# Fitting a nanobody to a LysR family regulator

A glutamate, set between two valines on a short strand, is the most distinctive residue of this site on a LysR family transcriptional regulator from Pseudomonas. Helices and loops, rich in small and nonpolar side chains, surround it. The binder is a nanobody, numbered sequentially along its chain. All structures and binding effects here are computed, not measured, and may be mistaken.

Target sequence: MDVRHGRPNWPSYEVRTVRNEAVAVLAAPGLLAQRPVSQAADLLDCELILSEATLLKWPEWFAQQGLALPEKPYTLSFDRSYMTLEAASLGLGFALESTLLARKYLDSGALVEVAPQAFSAPVAAHHLVFPKAHSSFPRVRRFLGWMESELGHDFVF

Starting nanobody: EVQLQASGGGLVQAGGSLRLSCAASGRTFSLYPMAWFRQAPGKEREFVTAINGSGGSTSYTDSVKGRFTISRDNAKNTVYLEMNSLKPEDTAVYYCATSNFRSGRVIPLEELYQYWGQGTQVTVSS

Co-folded model of the target and the binder:
């Protein structure tokens, strides 16, 4: 039994989502005050920070909003989410990142979620992985039940 | 469409009290912060107080701390401002406002508030 991160694509294994994450549009308050965003199209004219680590990237996010993001080089690109979040907190651009990873920035107010109802995109980020032959084992079922009771609504079967 | 209706203003003697209300409609009220701003004659509009969507974070400008209290009733989509120990310098038009962002802390930047009520006049006589 194993815990894995990423989109579920393990065909020989049973996969249970352990924790959902929401990917949100995040910005420093100072940047947002200068660049008001009321709809997704407003972001087409904004500095967008690319995070290579995130499960949902800007082109896919815009497609979900019914828009096409023109291909162009990003001014800022990072391969670690914490770097993307730090750059966004300095007002260098808009980030598309997990609200779980951004929690300290959201709690302090260094970043805010932009249009949380319209722009938030839930993703299944963490998965419990075990051989399909084990799914009926009493110990596996008891363990899954215990996890559900401990994790609550963040745990999806 | 988000709409805000402020009420409860009036004329009061110094040391008196007033309660302002702001009713919101047009979206899920509990997700978003609500704020009060005020504008005295001949002055720029200034931040007074705000409360986040859950009610877990509040902020007050220094001149009203201890005298004003913001609260919200998410079942009624209404935010309140209890104003006690009023002073002549509290005389202003009071505006309620809200934004389309969410954070764990109130952010007292006027530019982040996209939706505004019409305001209610508060006059404190000496």
């Amino acid at each position: 039994m194993d815990v894995r991160h990423g989109r579920p694509n393990w065909p020989s294994y049973e996969v249970r989502t352990v924790r959902n994450e929401a990917v949100a549009v995040l910005a420093a308050p100072g940047l947002l005050a200068q660049r008001p965003v009321s709809q997704a199209a407003d972001l087409l004219d904004c500095e967008l920070i690319l995070s290579e680590a995130t499960l949902l990237k800007w082109p896919e996010w815009f497609a979900q909003q019914g828009l096409a993001l023109p291909e162009k080089p990003y001014t800022l690109s990072f391969d670690r989410s914490y770097m993307t979040l730090e750059a966004a907190s300095l007002g260098l651009g808009f980030a598309l990142e997990s609200t779980l990873l951004a929690r300290k920035y959201l709690d302090s107010g260094a970043l805010v979620e932009v249009a949380p109802q319209a722009f938030s995109a839930p993703v299944a980020a963490h998965h419990l992985v075990f051989p399909k032959a084990h799914s009926s084992f009493p110990r596996v079922r008891r363990f899954l039940g215990w996890m559900e009771s401990e994790l609550g609504h963040d745990f999806v079967f | 469409e988000v709409q805000l209706q402020a009420s409860g203003g009036g004329l009061v003697q110094a040391g008196g009290s007033l309660r302002l209300s702001c009713a919101a409609s047009g979206r899920t009220f509990s997700l978003y912060p609500m704020a009060w701003f005020r504008q005295a004659p001949g002055k720029e509009r200034e931040f007074v107080t705000a409360i986040n969507g859950s009610g877990g974070s509040t902020s007050y400008t220094d001149s009203v701390k201890g005298r004003f209290t913001i609260s919200r009733d998410n079942a009624k989509n209404t935010v309140y401002l209890e104003m006690n120990s009023l002073k002549p310098e509290d005389t202003a038009v009071y505006y309620c406002a809200t934004s389309n962002f969410r954070s764990g802390r109130v952010i007292p930047l006027e530019e982040l508030y996209q939706y505004w009520g019409q305001g209610t006049q508060v006059t404190v006589s000496s």

The nanobody's CDR1 loop lies against the target's Pro116 and Gln117. Its CDR3 follows the strand, where binder Arg102 forms a salt bridge with that glutamate, Glu113, and then reaches the neighbouring helices. Each round mutates the working design, the best one so far, and is judged against it.

## The CDR1 edge and the strand

Round 1 makes L31T, replacing a CDR1 leucine that packs on the target's Gln117. At a quick pass, the mutation is predicted to hurt binding. No reliable pose emerges, but smaller, more polar threonine plausibly covers the glutamine less well. Leucine stays.

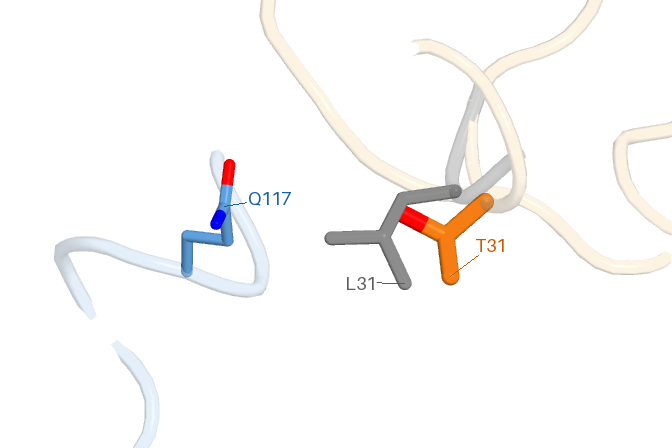
L31T overlaid on the earlier pose near Gln117, with the old side chain gray, the new one orange and target residues blue. Dashes in these pictures mark polar contacts in a single prediction; the description keeps to bonds found in a majority of the models.

Round 2 tries F101L in CDR3, where the phenylalanine rests on the target's Val112. If tested, it should come out far behind the working design. The model cannot place this variant confidently. Losing the broad ring may leave too little nonpolar contact in the loop as it stands.

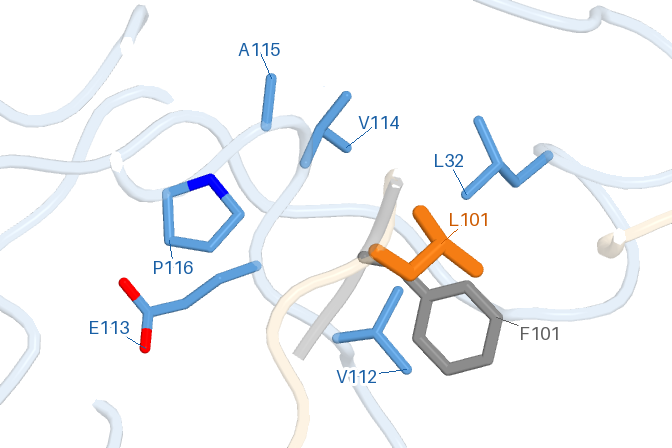
F101L overlaid on the earlier pose, beside target Leu32, Val112 and Val114.

Round 3 swaps the same ring on target Val112 for isoleucine, F101I. The predicted takeaway is that binding deteriorates sharply. Again the pose is uncertain, suggesting that greasiness alone is not enough here. Phe101 remains.

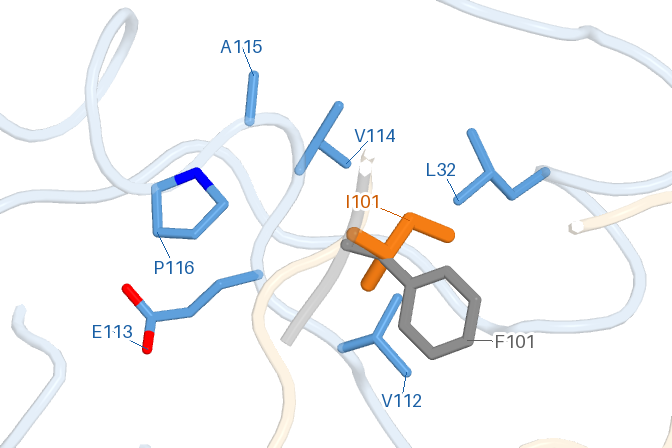
F101I overlaid on the earlier pose, with target Leu32 and Val112 through Pro116.

## The CDR3 turn beside the helix

Round 4 examines S103M. The serine hydrogen-bonds to the backbone of target Leu106 and Leu111 and touches Val112. Predicted binding is greatly enhanced. Methionine keeps the Val112 contact but gives up those hydrogen bonds, and binder Gly104 loses its backbone bond to target Leu106. Meanwhile CDR1 engages more fully: Thr28 adds a backbone hydrogen bond to the target's Gln117, Leu31 reaches Pro116, and Tyr32 packs on Gln117. A flexible nonpolar side chain may suit the valine and let the whole binder settle better. S103M enters the working design.

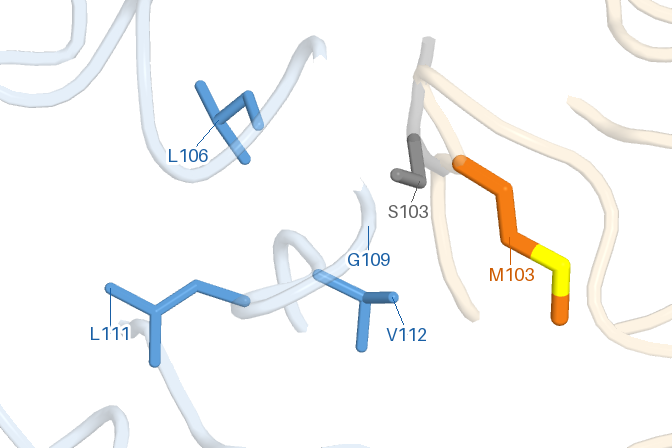
S103M with target Leu106, Gly109, Leu111 and Val112.

Round 5 brings R105Y, at an arginine that leans on the target's Ser108. Introduced into this binder, it is expected to impair binding severely. Tyrosine touches both Ser108 and Gly109, yet binder Thr28 and Leu31 lose the contacts they have just gained. The bulky ring may nudge the nanobody at CDR1's expense, so extra local contact is no guarantee of progress. Arginine stays.

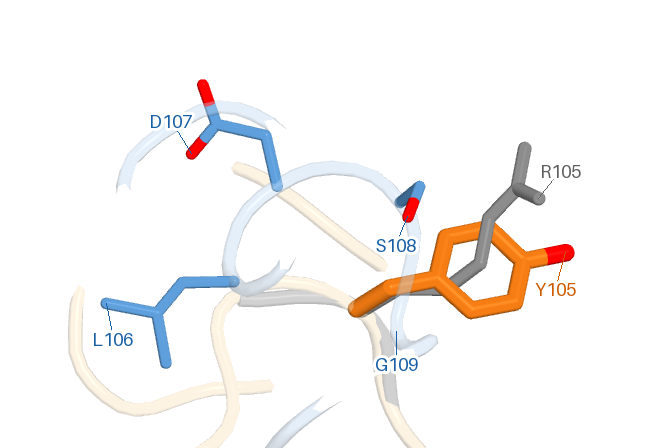
R105Y beside target Leu106 through Gly109.

## Across both loops

Round 6 combines R27L/N100R/E111V. Binder Arg27 grazes the target's Gln117, Asn100 packs on Ala115 and pairs with its backbone, and Glu111 rests on Ala33. On a quick look, modelled binding suffers badly, and no trustworthy pose remains. Arginine may be too long for the space by Ala115, but the mutations cannot be separated, and none is kept.

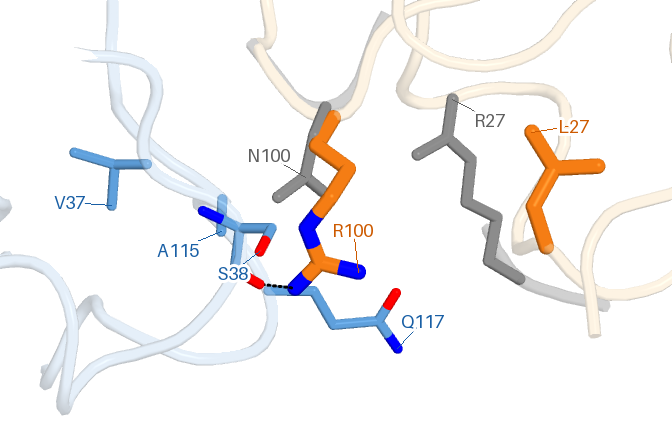
N100R and R27L with target Val37, Ser38, Ala115 and Gln117.

Round 7 makes Y32T/N100I/R102D. Binder Tyr32 covers the target's Pro116 and hydrogen-bonds to Gln117, while Asn100 sits on Ala115. Arg102 pairs with Glu113 through both backbone and charge, and also touches Pro116. This variant should finish far behind the working design. It has no dependable pose. Aspartate would face Glu113 with a like charge, a plausible problem, though the other mutations may contribute.

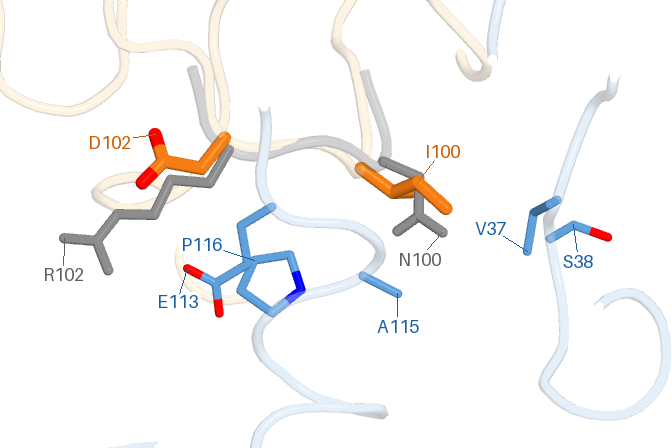
R102D and N100I overlaid on the earlier pose, near target Val37, Glu113, Ala115 and Pro116.

Round 8 tries L31Y/Y32L/R102S, changing the CDR1 pair on target Pro116 and Gln117 along with the arginine on Glu113. The upshot is a steep predicted fall in binding, with the pose unresolved. Serine cannot make the salt bridge, and the reshaped CDR1 may also fit poorly. The working design stands.

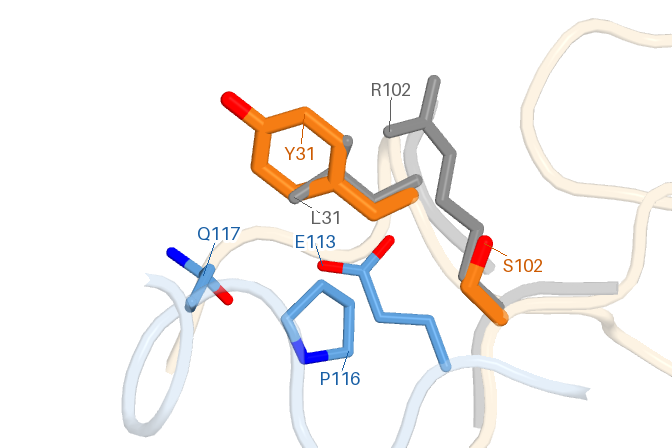
R102S and L31Y with target Glu113, Pro116 and Gln117.

Round 9 examines L31E/R105E, replacing the leucine on target Pro116 and Gln117 and the arginine on Ser108. Computed binding is greatly diminished, and the model finds no convincing placement. Acids may be unwelcome near a surface that already carries Asp107 and Glu113. Neither mutation is retained.

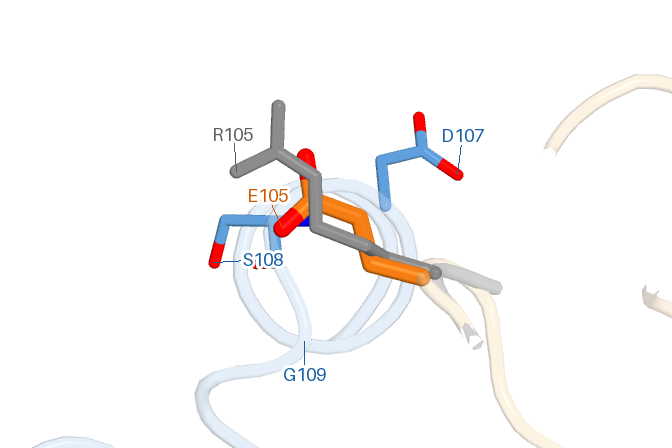
R105E overlaid on the earlier pose, beside target Asp107, Ser108 and Gly109.

## Around target Gln117 and Ser108

Round 10 makes L31I, again at the leucine on target Pro116 and Gln117. In this binder it has essentially no predicted effect on binding. Isoleucine covers the same residues, although binder Thr28 loses its backbone bond to Gln117. Isoleucine branches like threonine, so round 1 probably reflects size or polarity more than branching. The working design keeps leucine.

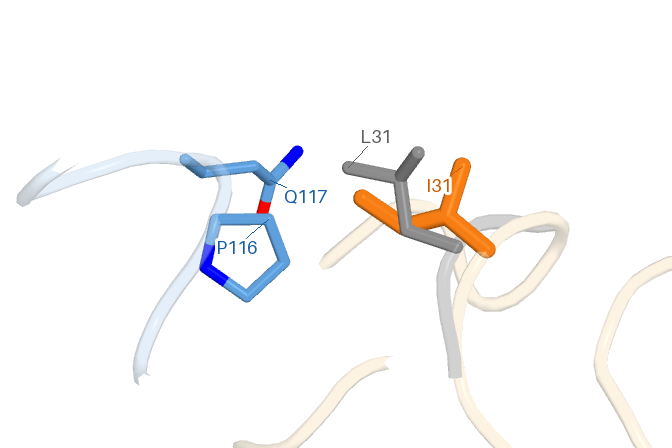
L31I against target Pro116 and Gln117.

Round 11 tests R105Q, changing the arginine on target Ser108. A quick reading of the prediction says it hurts binding a great deal. Glutamine finds no lasting contact, the pose shifts, and binder Tyr32 lets go of the target's Gln117. As in round 5, a change here reaches CDR1, hinting that position 105 helps set the binder's seating. It is not adopted.

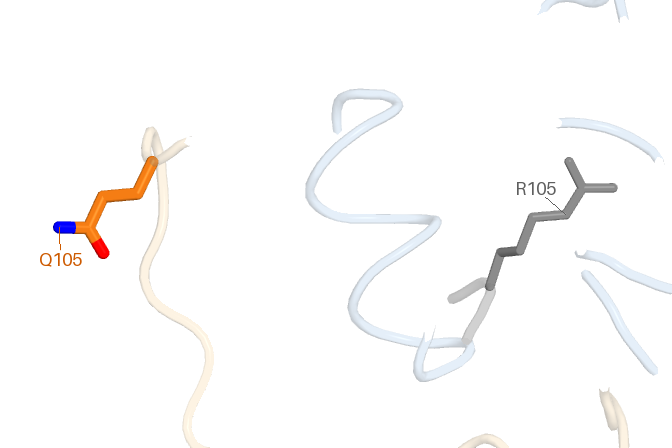
R105Q with the old binder overlaid on the new pose, and no target residue close enough to draw.

Round 12 makes Y32F, removing the hydroxyl from a ring that packs on target Pro116 and Gln117 and hydrogen-bonds to the latter. It should come out about level with the working design. Phenylalanine keeps only the Pro116 contact, and binder Thr28 and Leu31 loosen somewhat. The ring on proline seems to matter more than the hydrogen bond. Tyrosine stays.

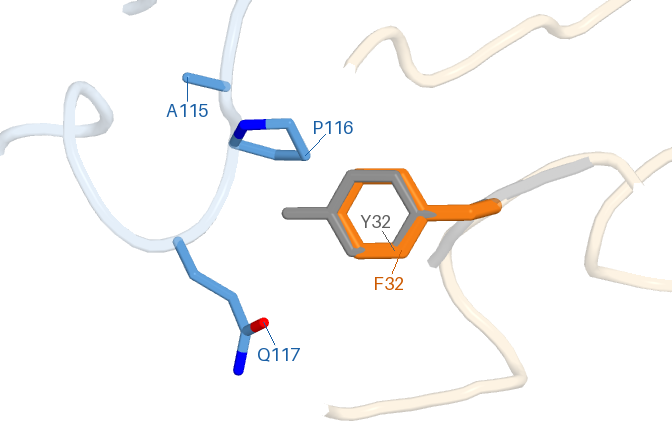
Y32F near target Ala115, Pro116 and Gln117.

## Along CDR3

Round 13 pairs N100S/E111V, at the asparagine on target Ala115 and the glutamate on Ala33. The computed verdict is that binding deteriorates greatly. Serine preserves the backbone bond to Ala115 but no longer packs there, and valine still touches Ala33. That modest change hardly explains so large a drop. Both are set aside.

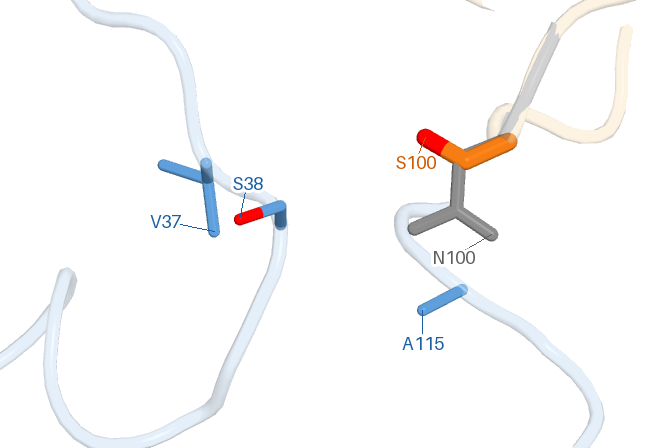
N100S with target Val37, Ser38 and Ala115.

Round 14 examines L31I/R105G/E111Q, whose original residues touch the target's Pro116 and Gln117, Ser108, and Ala33, respectively. Predicted binding is much diminished. Isoleucine and glutamine preserve their contacts. Gly105 makes backbone hydrogen bonds with target Leu106 and Asp107, and binder Gly104 regains its bond to Leu106, but Thr28 stops hydrogen-bonding to Gln117. Since L31I alone is neutral, suspicion falls on the other two; consecutive glycines may make the turn too floppy. Nothing carries forward.

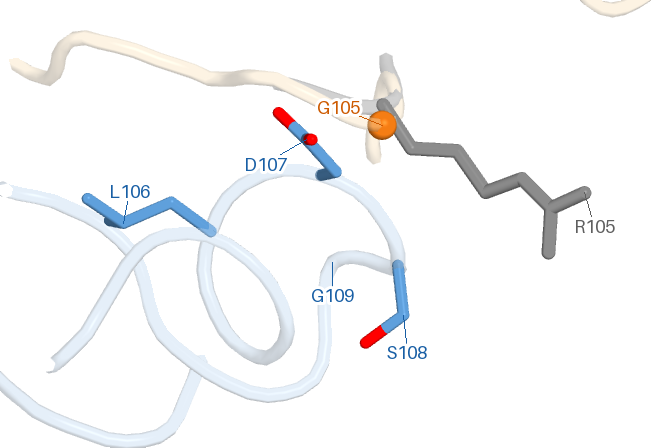
R105G beside target Leu106, Asp107, Ser108 and Gly109.

Round 15 makes F101R. In the working design, the ring lies among the target's Leu32, Val112 and Val114. Introducing arginine is predicted to impair binding heavily, and no credible pose results. Burying a charge among these nonpolar side chains is probably costly, so the mutation is dropped.

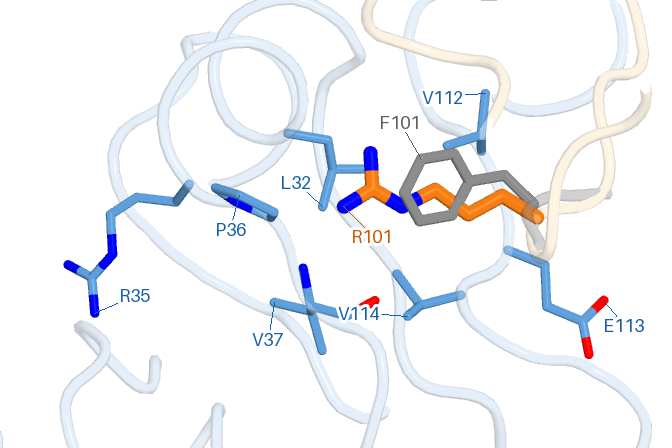
F101R overlaid on the earlier pose, near target Leu32, Arg35, Val112 and Val114.

Round 16 combines L31I/F101L/R105P, changing the leucine on target Pro116 and Gln117, the ring among Leu32, Val112 and Val114, and the arginine on Ser108. At a glance, the set helps predicted binding. Ile31 and Leu101 keep their predecessors' partners, while Pro105 packs on target Asp107, Ser108 and Gly109. Binder Asn100 trades its packing on target Ala115 for a hydrogen bond to the Val37 backbone, and Thr28 loses its backbone bond to Gln117.

Proline may brace the turn in a way that tyrosine, glutamine, glutamate and glycine cannot, though no variant isolates it. F101L, so damaging in round 2, now has Met103 and Pro105 nearby, which suggests that its effect depends on the surrounding loop. All three mutations join the working design.

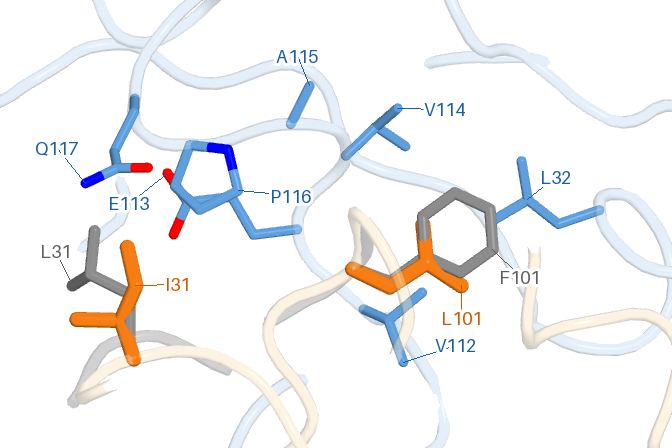
F101L and L31I with target Leu32, Val112, Val114, Pro116 and Gln117.

## The loop around target Val37

Round 17 tries N100Q, lengthening the asparagine that hydrogen-bonds to the backbones of target Val37 and Ala115. If tested, it is expected to fall far behind the working design. The pose becomes uncertain. An extra methylene probably carries the amide past its partner or crowds the space, and asparagine stays.

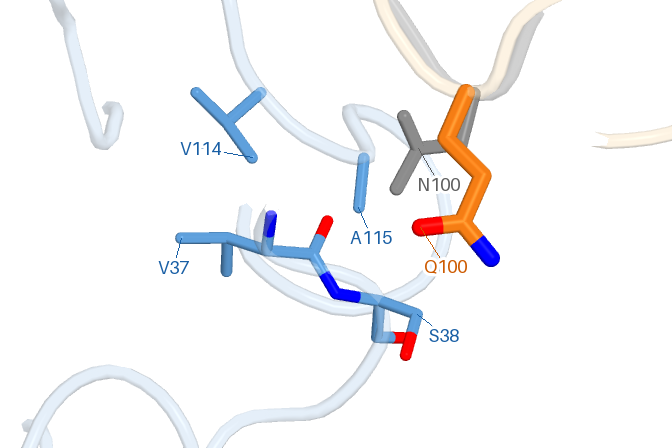
N100Q overlaid on the earlier pose, with target Val37, Ser38, Val114 and Ala115.

Round 18 makes G104A/Q114L. Binder Gly104 just brushes the target's Leu106, and binder Gln114 by now has no persistent partner. The predicted takeaway is that binding improves. Ala104 grazes target Leu106 and Asp107, and Leu114 skims Pro36, Val37 and Ser38. Binder Met103 loses its packing on Val112, and Pro105 its packing on Asp107. These contacts do not explain the gain, though alanine may stiffen the turn. Both mutations are kept.

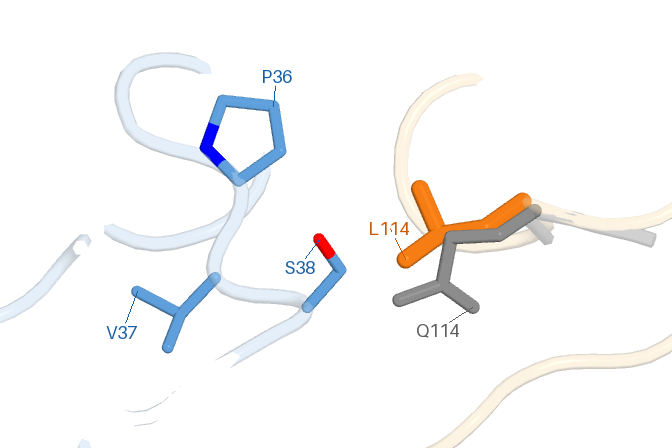
Q114L beside target Pro36, Val37 and Ser38.

## What the target wants

The best design carries L31I/F101L/S103M/G104A/R105P/Q114L. It has a confidently modelled interface and is predicted to bind far better than the starting nanobody.

Final nanobody: EVQLQASGGGLVQAGGSLRLSCAASGRTFSIYPMAWFRQAPGKEREFVTAINGSGGSTSYTDSVKGRFTISRDNAKNTVYLEMNSLKPEDTAVYYCATSNLRMAPVIPLEELYLYWGQGTQVTVSS

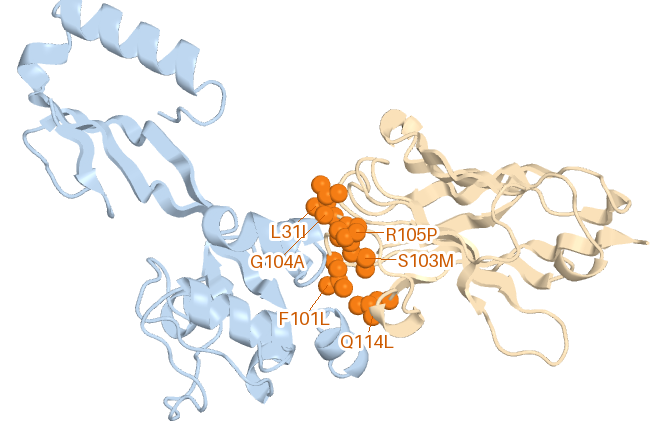
The final complex, with the target pale blue, the binder pale orange and side chains that differ from the start as orange spheres.

The predictions favor a CDR3 anchored along the target's strand. Binder position 100 suits asparagine, linking the backbones of target Val37 and Ala115. Position 101 needs a nonpolar side chain against target Leu32, Val112 and Val114: phenylalanine, or leucine in the remodelled loop. Arginine at 102 complements target Glu113, although it is only ever replaced alongside other residues.

In the turn, methionine at 103 gives the clearest single gain, despite ending without steady packing. Alanine at 104, proline at 105 and leucine at 114 are favored as members of combinations. Binder Ile107, Glu111 and Leu112 cover the target's Pro29, Leu32 and Ala33 patch. In CDR1, the predictions favor leucine or isoleucine at 31 and an aromatic ring at 32, over target Pro116.

They disfavor threonine at 31, glutamine at 100, arginine or isoleucine at 101, and tyrosine or glutamine at 105. On weaker evidence from combinations, they also argue against new acids facing the target's Asp107 and Glu113.